# Minibinder variants against a VRR-NUC domain-containing protein

The target is a VRR-NUC domain-containing protein from Bacteroidales.

Target sequence: MTFRTSANKCKCGTPALRGKDVCLSCFVKQDEATQRKKPGHEEDDIQEAFFTPARIIFPKLGKLLIAIPNGGKRDKREAARLKKQGVTPGASDILCLVPNDKYNYLCLETKTETGTQSDEQKEFQKQVEAAGGLYLIYRSAAEGIEILKDYLSTSKYK

Starting binder sequence: SKARRKAEAEFAGMQEELLGIFQFKAEGGDMAEYKANARKALEKLTKLVEKNEPVLTRYSQQSAHAILSILRSDLAE

In silico complex, binder last:
């Protein structure tokens, strides 16, 4: 592979760094943008921000609004043990065990703005819906609370 | 930080007040009385958030925003 090492200019008109087509200033801006897009605990943050207001706004739910602890770092022995104990791949993050006028229960799956369902989550959703439950994805605490409000509007647990 | 702990404690106290208000509603309390208390709580929580942003944790900011949204929605009905 032959590489041309002529002096280049960045799109901004500043001389480019040696061996690159961008100047230092633009290179730093690209690197900062990449670092700011770090995926992390965003789903955990959304879910934490959901439960506090959910329990305040809908106190009648009591123990019937629960998290299913699907995640976490696990070695193979622990994962196998939990599977034998009934941990179900693809189960939703949140379970609301009260009925409304249309559905027997509500399952909520937490996702980031860009998050998508896994195949296991799609299969879980299918079985929830066949069993008379409602399965919905929420992407912010406020969205999750609005879903609960709407779901509970025809429930004795509102 | 000391400022964060104070802000979080203030929000925790507001959460207790809010719980009482929503419990009153859930128990079939008078809707006009609920709305009067919800209106006061909306004002207090709005000021609390404005005073303490960005010192509150992101978790608390998002929680407060969700509660404000519900209060506004209930008061618009």
């Amino acid at each position: 592979m032959t590489f041309r090492t002529s002096a280049n200019k960045c799109k901004c008109g500043t001389p480019a760094l040696r061996g690159k087509d961008v100047c230092l200033s633009c290179f730093v801006k690209q690197d900062e943008a990449t670092q700011r897009k770090k995926p992390g605990h965003e789903e955990d943050d959304i879910q934490e921000a959901f439960f506090t207001p959910a329990r305040i706004i809908f106190p009648k739910l009591g123990k019937l609004l629960i998290a299913i602890p699907n995640g976490g770092k696990r070695d193979k022995r622990e994962a196998a043990r939990l599977k034998k104990q009934g941990v179900t791949p693809g189960a939703s993050d949140i379970l609301c065990l009260v009925p409304n006028d249309k559905y027997n229960y509500l399952c909520l799956e937490t996702k980031t703005e860009t998050g998508t369902q896994s195949d296991e989550q799609k299969e879980f959703q299918k079985q929830v819906e066949a069993a008379g439950g409602l399965y919905l994805i929420y992407r912010s605490a406020a969205e999750g609370i609005e879903i609960l409000k709407d779901y509970l509007s025809t429930s004795k647990y509102k | 930080s000391k400022a964060r702990r104070k802000a979080e404690a203030e929000f925790a106290g507001m959460q207790e007040e809010l719980l009482g208000i929503f419990q009153f509603k859930a128990e079939g309390g008078d809707m006009a009385e609920y709305k009067a208390n919800a209106r006061k709580a909306l004002e207090k929580l709005t000021k609390l958030v404005e005073k303490n942003e960005p010192v509150l944790t992101r978790y608390s900011q998002q929680s407060a925003h969700a509660i404000l949204s519900i209060l506004r929605s209930d008061l618009a009905e």

All structures and binding effects here are computed predictions, not measurements.

## Phe22 to Val and Tyr59 to Glu

In the starting binder, the first parent, Phe22 on helix 1 rests against target Ile56, Ile57 and Pro59, and Tyr59 on helix 3 against target Glu48 and Ala49. With both mutated, the binder is predicted to bind far less readily. No reliable pose emerges, and the two effects cannot be separated.

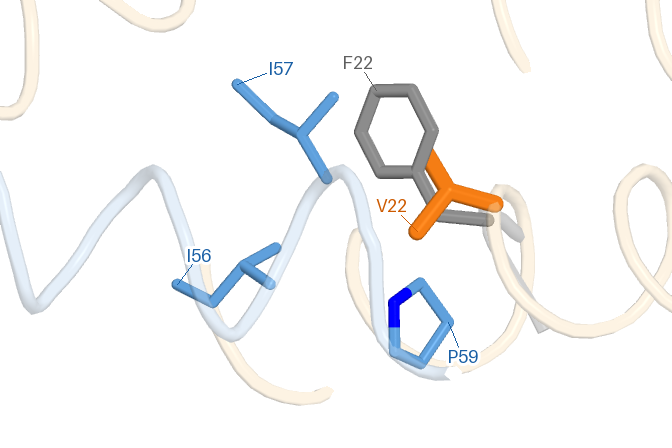
Phe22 to Val on the parent's pose, with the old side chain gray, the new one orange, and target Ile56, Ile57 and Pro59 blue. The close-ups each come from a single predicted structure, whose polar contacts are dashed; some don't hold up in repeat predictions, and the text doesn't count them.

## Gln15 to Leu and Phe22 to Val

The same Phe22 mutation accompanies one at binder Gln15, which touches target Ile56. The prediction for this variant is far worse binding, again without a dependable pose. The shared valine is the likely cause, being too small to cover the hydrophobic patch under the ring.

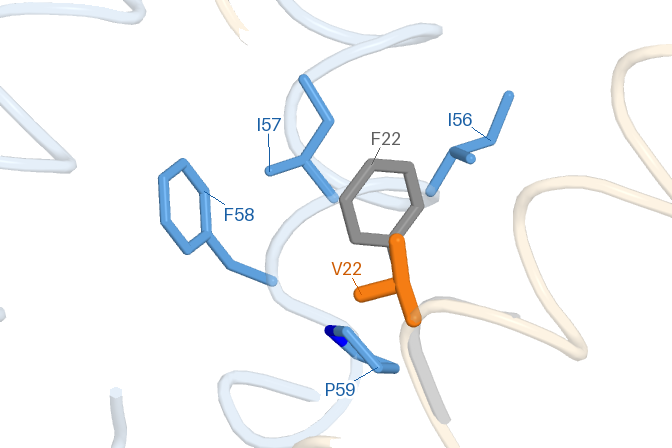
Phe22 to Val on the parent's pose, beside target Ile56, Ile57, Phe58 and Pro59.

## Leu18 to Met and Asp74 to Ser

Binder Leu18 grazes target Ile56, while Asp74 on helix 3 forms a salt bridge with target Lys149. With Met and Ser installed, the binder is expected to be inferior. Met18 stays peripheral and Ser74 has no lasting contact, so the lost charge pair probably matters more.

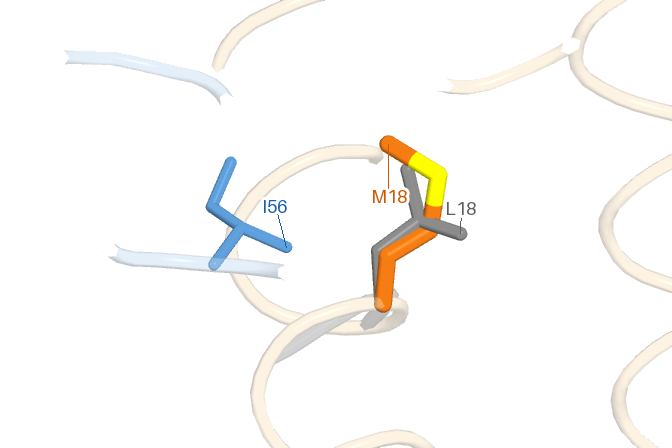
Leu18 to Met beside target Ile56.

## Ala66 to Val and Asp74 to Thr

Binder Ala66 nestles among target Pro53, Ala141, Ala142 and Ile145, and Asp74 pairs with target Lys149. With these mutations in place, modelled binding is worse than the parent's. Val66 keeps its neighbors, but Thr74 disengages. Binder Ser63 gains target Thr52, and binder Ile70 loses Lys149. Either the missing salt bridge or crowding by valine could be responsible.

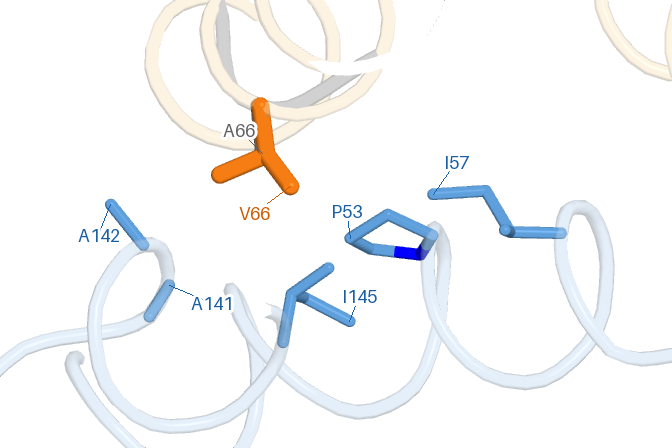
Ala66 to Val among target Pro53, Ile57, Ala141, Ala142 and Ile145.

## Leu18 to Pro and Ser73 to Thr

Binder Leu18 skims target Ile56, and Ser73 hydrogen-bonds to target Lys149. If both are mutated, the binder is predicted to bind less strongly. Thr73 leans on Lys149 and hydrogen-bonds to target Glu146, while binder Ala26 gains target Pro59. Pro18 makes no stable contact and may distort helix 1, though its effect is not isolated.

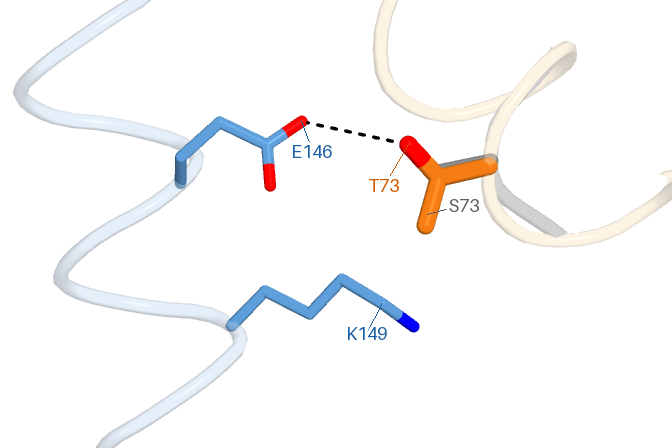
Ser73 to Thr beside target Glu146 and Lys149.

## Ile67 to Leu

Binder Ile67 on helix 3 lies against target Pro53 and Ile57. Given leucine, the binder is computed to bind less readily. Leu67 touches the same residues, so the contacts do not explain the loss; side-chain shape may matter.

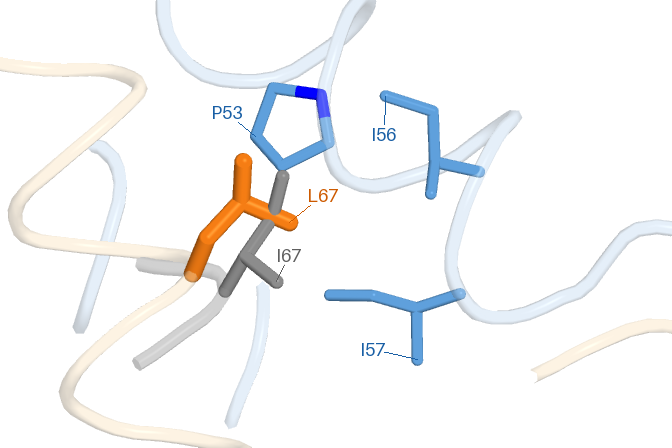
Ile67 to Leu beside target Pro53, Ile56 and Ile57.

## Leu19 to Val and Gln23 to Trp

On binder helix 1, Leu19 meets target Ile56 and Gln23 meets target Pro59. For this variant, predicted binding is about the same. Both new residues keep those partners, and binder Ala26 also reaches Pro59. These positions seem tolerant of size changes.

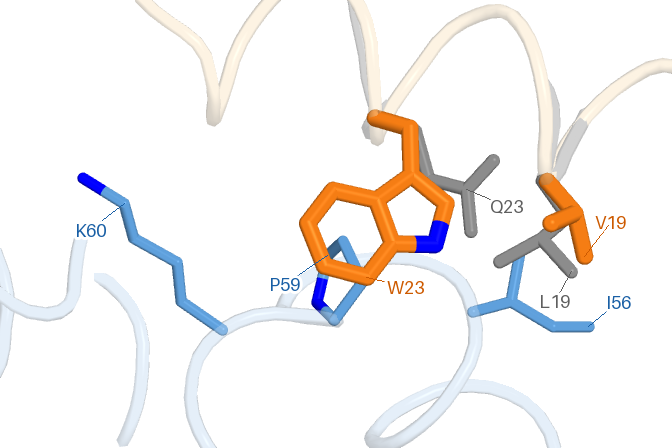
Leu19 to Val and Gln23 to Trp beside target Ile56, Pro59 and Lys60.

## Phe22 to Asp

Binder Phe22, covering target Ile56, Ile57 and Pro59, is now mutated alone. With Asp installed, the binder is predicted to be far inferior. It has no trustworthy pose, probably because a short, charged side chain cannot replace a ring on a nonpolar surface.

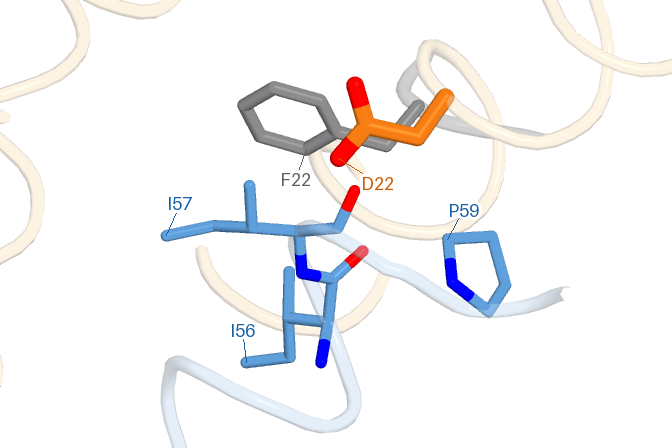
Phe22 to Asp on the parent's pose, beside target Ile56, Ile57 and Pro59.

## Gln23 to Met

Binder Gln23 sits against target Pro59. With Met in place, the target is engaged about as well as by the parent in the model. Met23 keeps the contact, suggesting that the amide is dispensable.

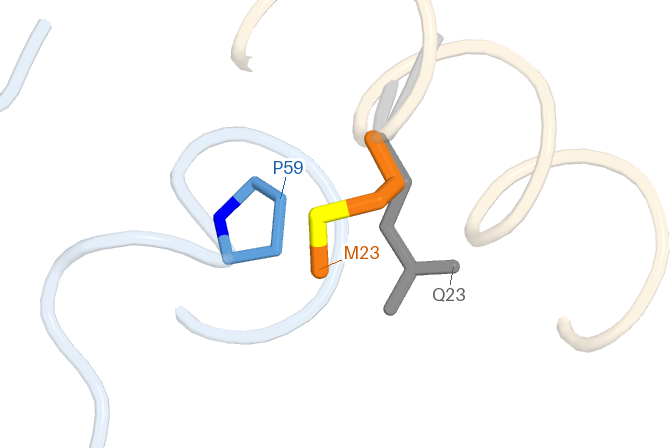
Gln23 to Met beside target Pro59.

## Gln62 to Val

Binder Gln62 on helix 3 contacts target Ala49. If it becomes valine, the binder is expected to bind far less strongly. Val62 meets target Val28 instead, and binder Ser63 loses its hydrogen bond to the Ala49 backbone. Binder Leu19, Tyr59 and His65 pick up target Pro59, Asp45 and Leu17, respectively. This suggests a rearranged, poorer fit, perhaps because β-branched valine sits badly here.

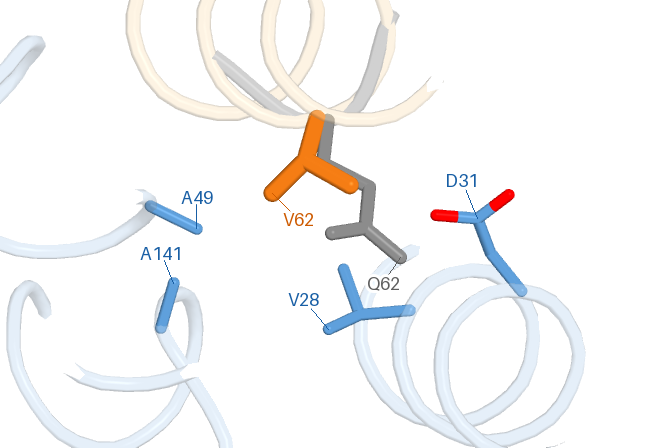
Gln62 to Val with target Val28, Asp31, Ala49 and Ala141.

## Leu19 to Arg and Ile70 to Phe

Binder Leu19 touches target Ile56, and Ile70 on helix 3 touches target Ile57, Ile145 and Lys149. Carrying both mutations, the binder is predicted to bind more readily and becomes the parent.

Arg19 still meets Ile56, while Phe70 keeps its partners and adds target Phe58. Binder Gln23 and Ala66 lose target Pro59 and Pro53, respectively, and binder Ala26 loses its backbone hydrogen bond to target Lys60. The ring plausibly fills the hydrophobic site more fully, but neither mutation is tested alone.

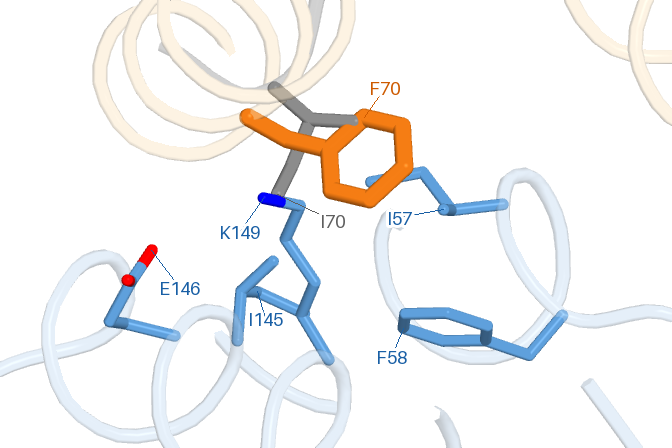
Ile70 to Phe among target Ile57, Phe58, Ile145, Glu146 and Lys149.

## Leu18 to His and Phe22 to Tyr

In this parent, Leu18 brushes target Ile56, and Phe22 covers target Ile56 and Ile57. The computed result for this variant is worse binding. Both positions keep their contacts and binder Gln23 regains target Pro59, leaving the drop unexplained. Added polarity beside a hydrophobic patch is one possibility.

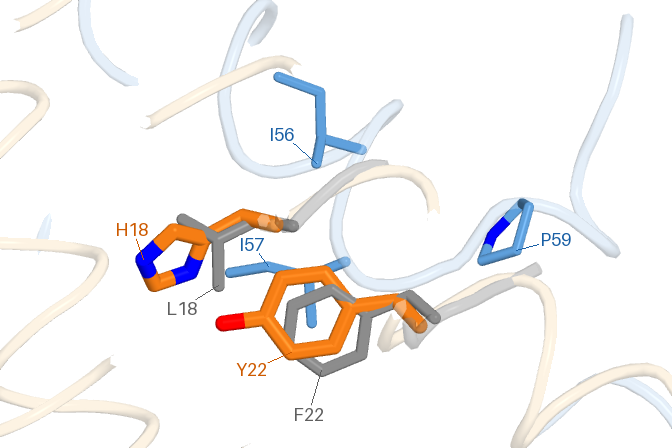
Leu18 to His and Phe22 to Tyr beside target Ile56, Ile57 and Pro59.

## Tyr59 to Val

Binder Tyr59 lies along target Glu48 and Ala49 and, in this parent, hydrogen-bonds to target Thr52. With Val installed, the binder is predicted to be superior and becomes the parent. Val59 gives up the hydrogen bond, keeps the packing and adds target Asp45. A compact side chain may sit more comfortably against this target helix.

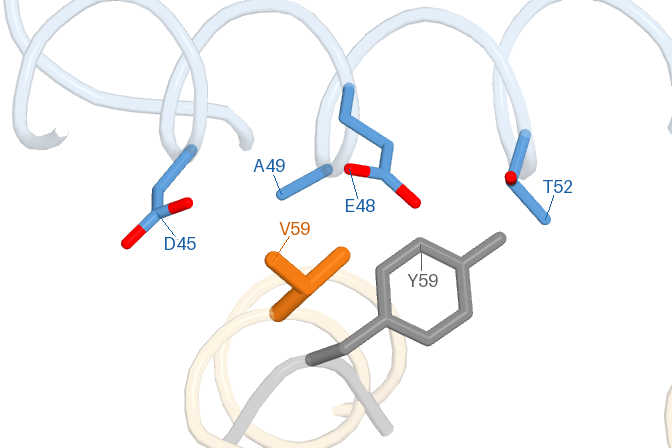
Tyr59 to Val beside target Asp45, Glu48, Ala49 and Thr52.

## Ser69 to Glu

Binder Ser69 only just reaches target Ala142. With Glu in place, modelled binding roughly matches the parent's. Glu69 is equally marginal, and its charge apparently finds no partner.

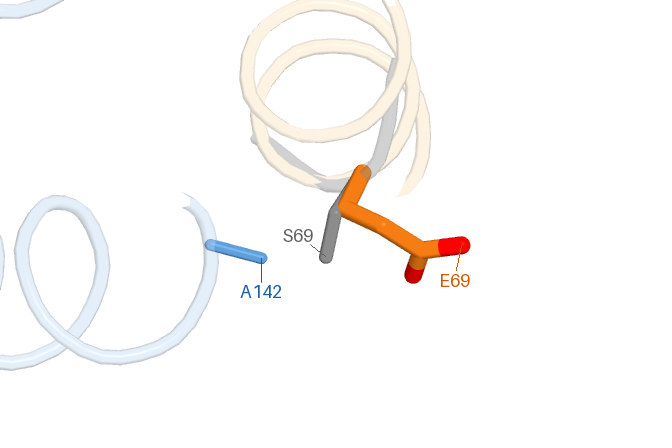
Ser69 to Glu beside target Ala142.

## Arg58 to Lys

Binder Arg58 makes glancing contact with target Glu42 and Asp45. If it becomes lysine, the binder is expected to bind about as strongly. Lys58 has no persistent contact, suggesting that the arginine draws little from these acidic residues.

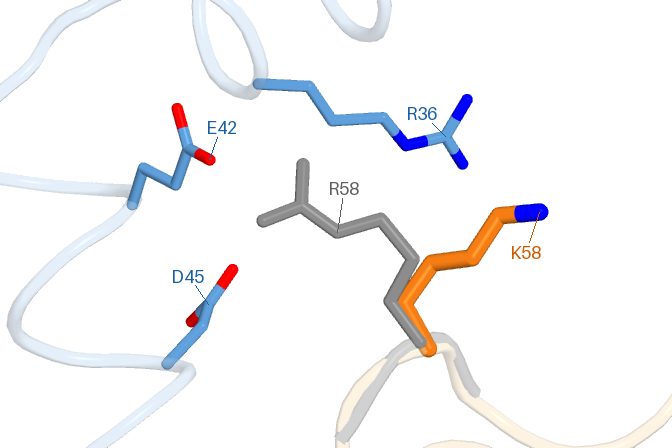
Arg58 to Lys with target Arg36, Glu42 and Asp45.

## Arg19 to Met and Gln62 to Glu

In this parent, Arg19 only grazes target Ile56, and Gln62 rests on target Ala49. With both mutated, the binder is predicted to bind much as before. Met19 settles on Ile56, Glu62 lightly touches target Ala49 and Ala141, and binder Ala66 regains target Pro53. Small effects may cancel, and glutamate's glutamine-like shape may explain why it is tolerated where valine is not.

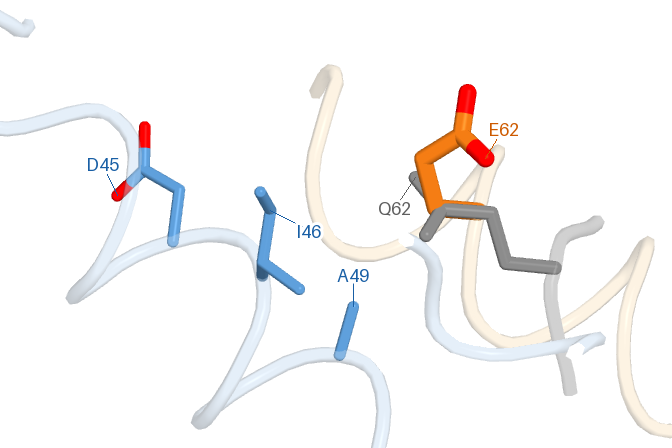
Gln62 to Glu beside target Asp45, Ile46 and Ala49.

## Ser63 to Thr

Binder Ser63 hydrogen-bonds to the backbone of target Ala49 and touches target Pro53. For this variant, computed binding is about the same. Thr63 lacks that bond but contacts target Thr52 and Pro53, and binder Arg19 closes on target Ile56. The added packing may offset the loss.

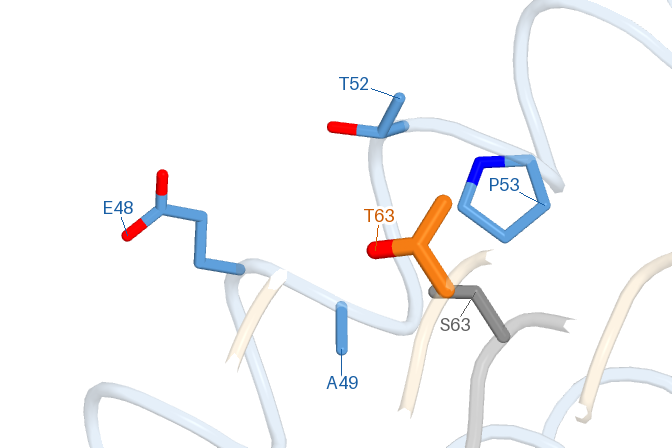
Ser63 to Thr beside target Glu48, Ala49, Thr52 and Pro53.

## Arg58 to Tyr

Binder Arg58 sits at the fringe of target Glu42 and Asp45. With Tyr installed, the binder is predicted to be roughly equivalent. Tyr58 leans on Asp45 and binder Ala66 regains target Pro53, but binder Gln62 loses target Ala49, apparently an even trade.

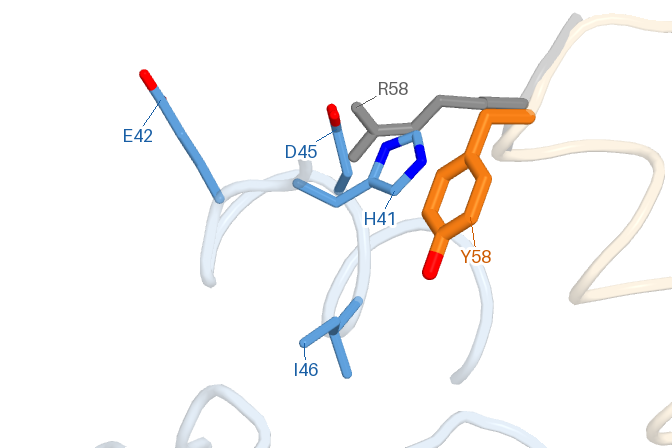
Arg58 to Tyr beside target His41, Glu42, Asp45 and Ile46.

## Leu19 to Arg, Tyr59 to Val and Ile70 to Phe

The best design carries these three mutations. It has a confidently modelled interface and is predicted to bind far better than the start.

Final binder sequence: SKARRKAEAEFAGMQEELRGIFQFKAEGGDMAEYKANARKALEKLTKLVEKNEPVLTRVSQQSAHAILSFLRSDLAE

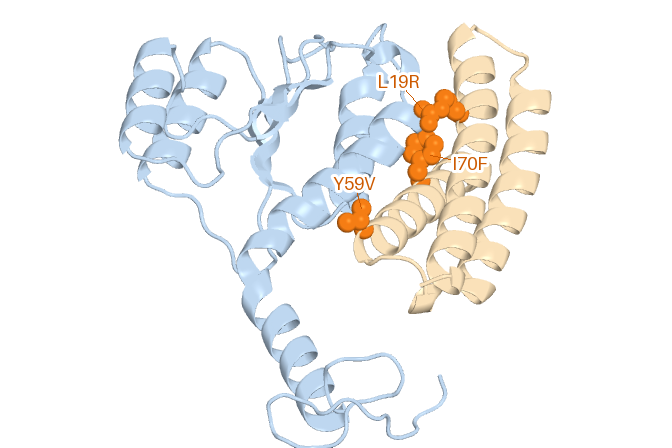
The final complex, with the target pale blue, the binder pale orange and the mutated side chains as orange spheres.

The predictions favor hydrophobic cover for target Pro53, Ile56, Ile57, Phe58 and Ile145, supplied by binder Phe22, Ile67 and Phe70. They prefer compact Val to Tyr at binder position 59, facing target Asp45, Glu48 and Ala49. Nearby, the binder does well with Gln or Glu at 62, Ser or Thr at 63, and small Ala at 66.

Target Lys149 appears to want polar and acidic partners. Both variants lacking binder Asp74 fare worse, although each carries another mutation, and in the final model binder Glu77 supplies the salt bridge alongside the Ser73 hydrogen bond.

Binder positions 19, 23, 58 and 69 tolerate the substitutions tried. The predictions argue against small or charged residues at 22, Val at 62 and Leu at 67, and, less certainly, against proline within helix 1 or added polarity at 18 and 22.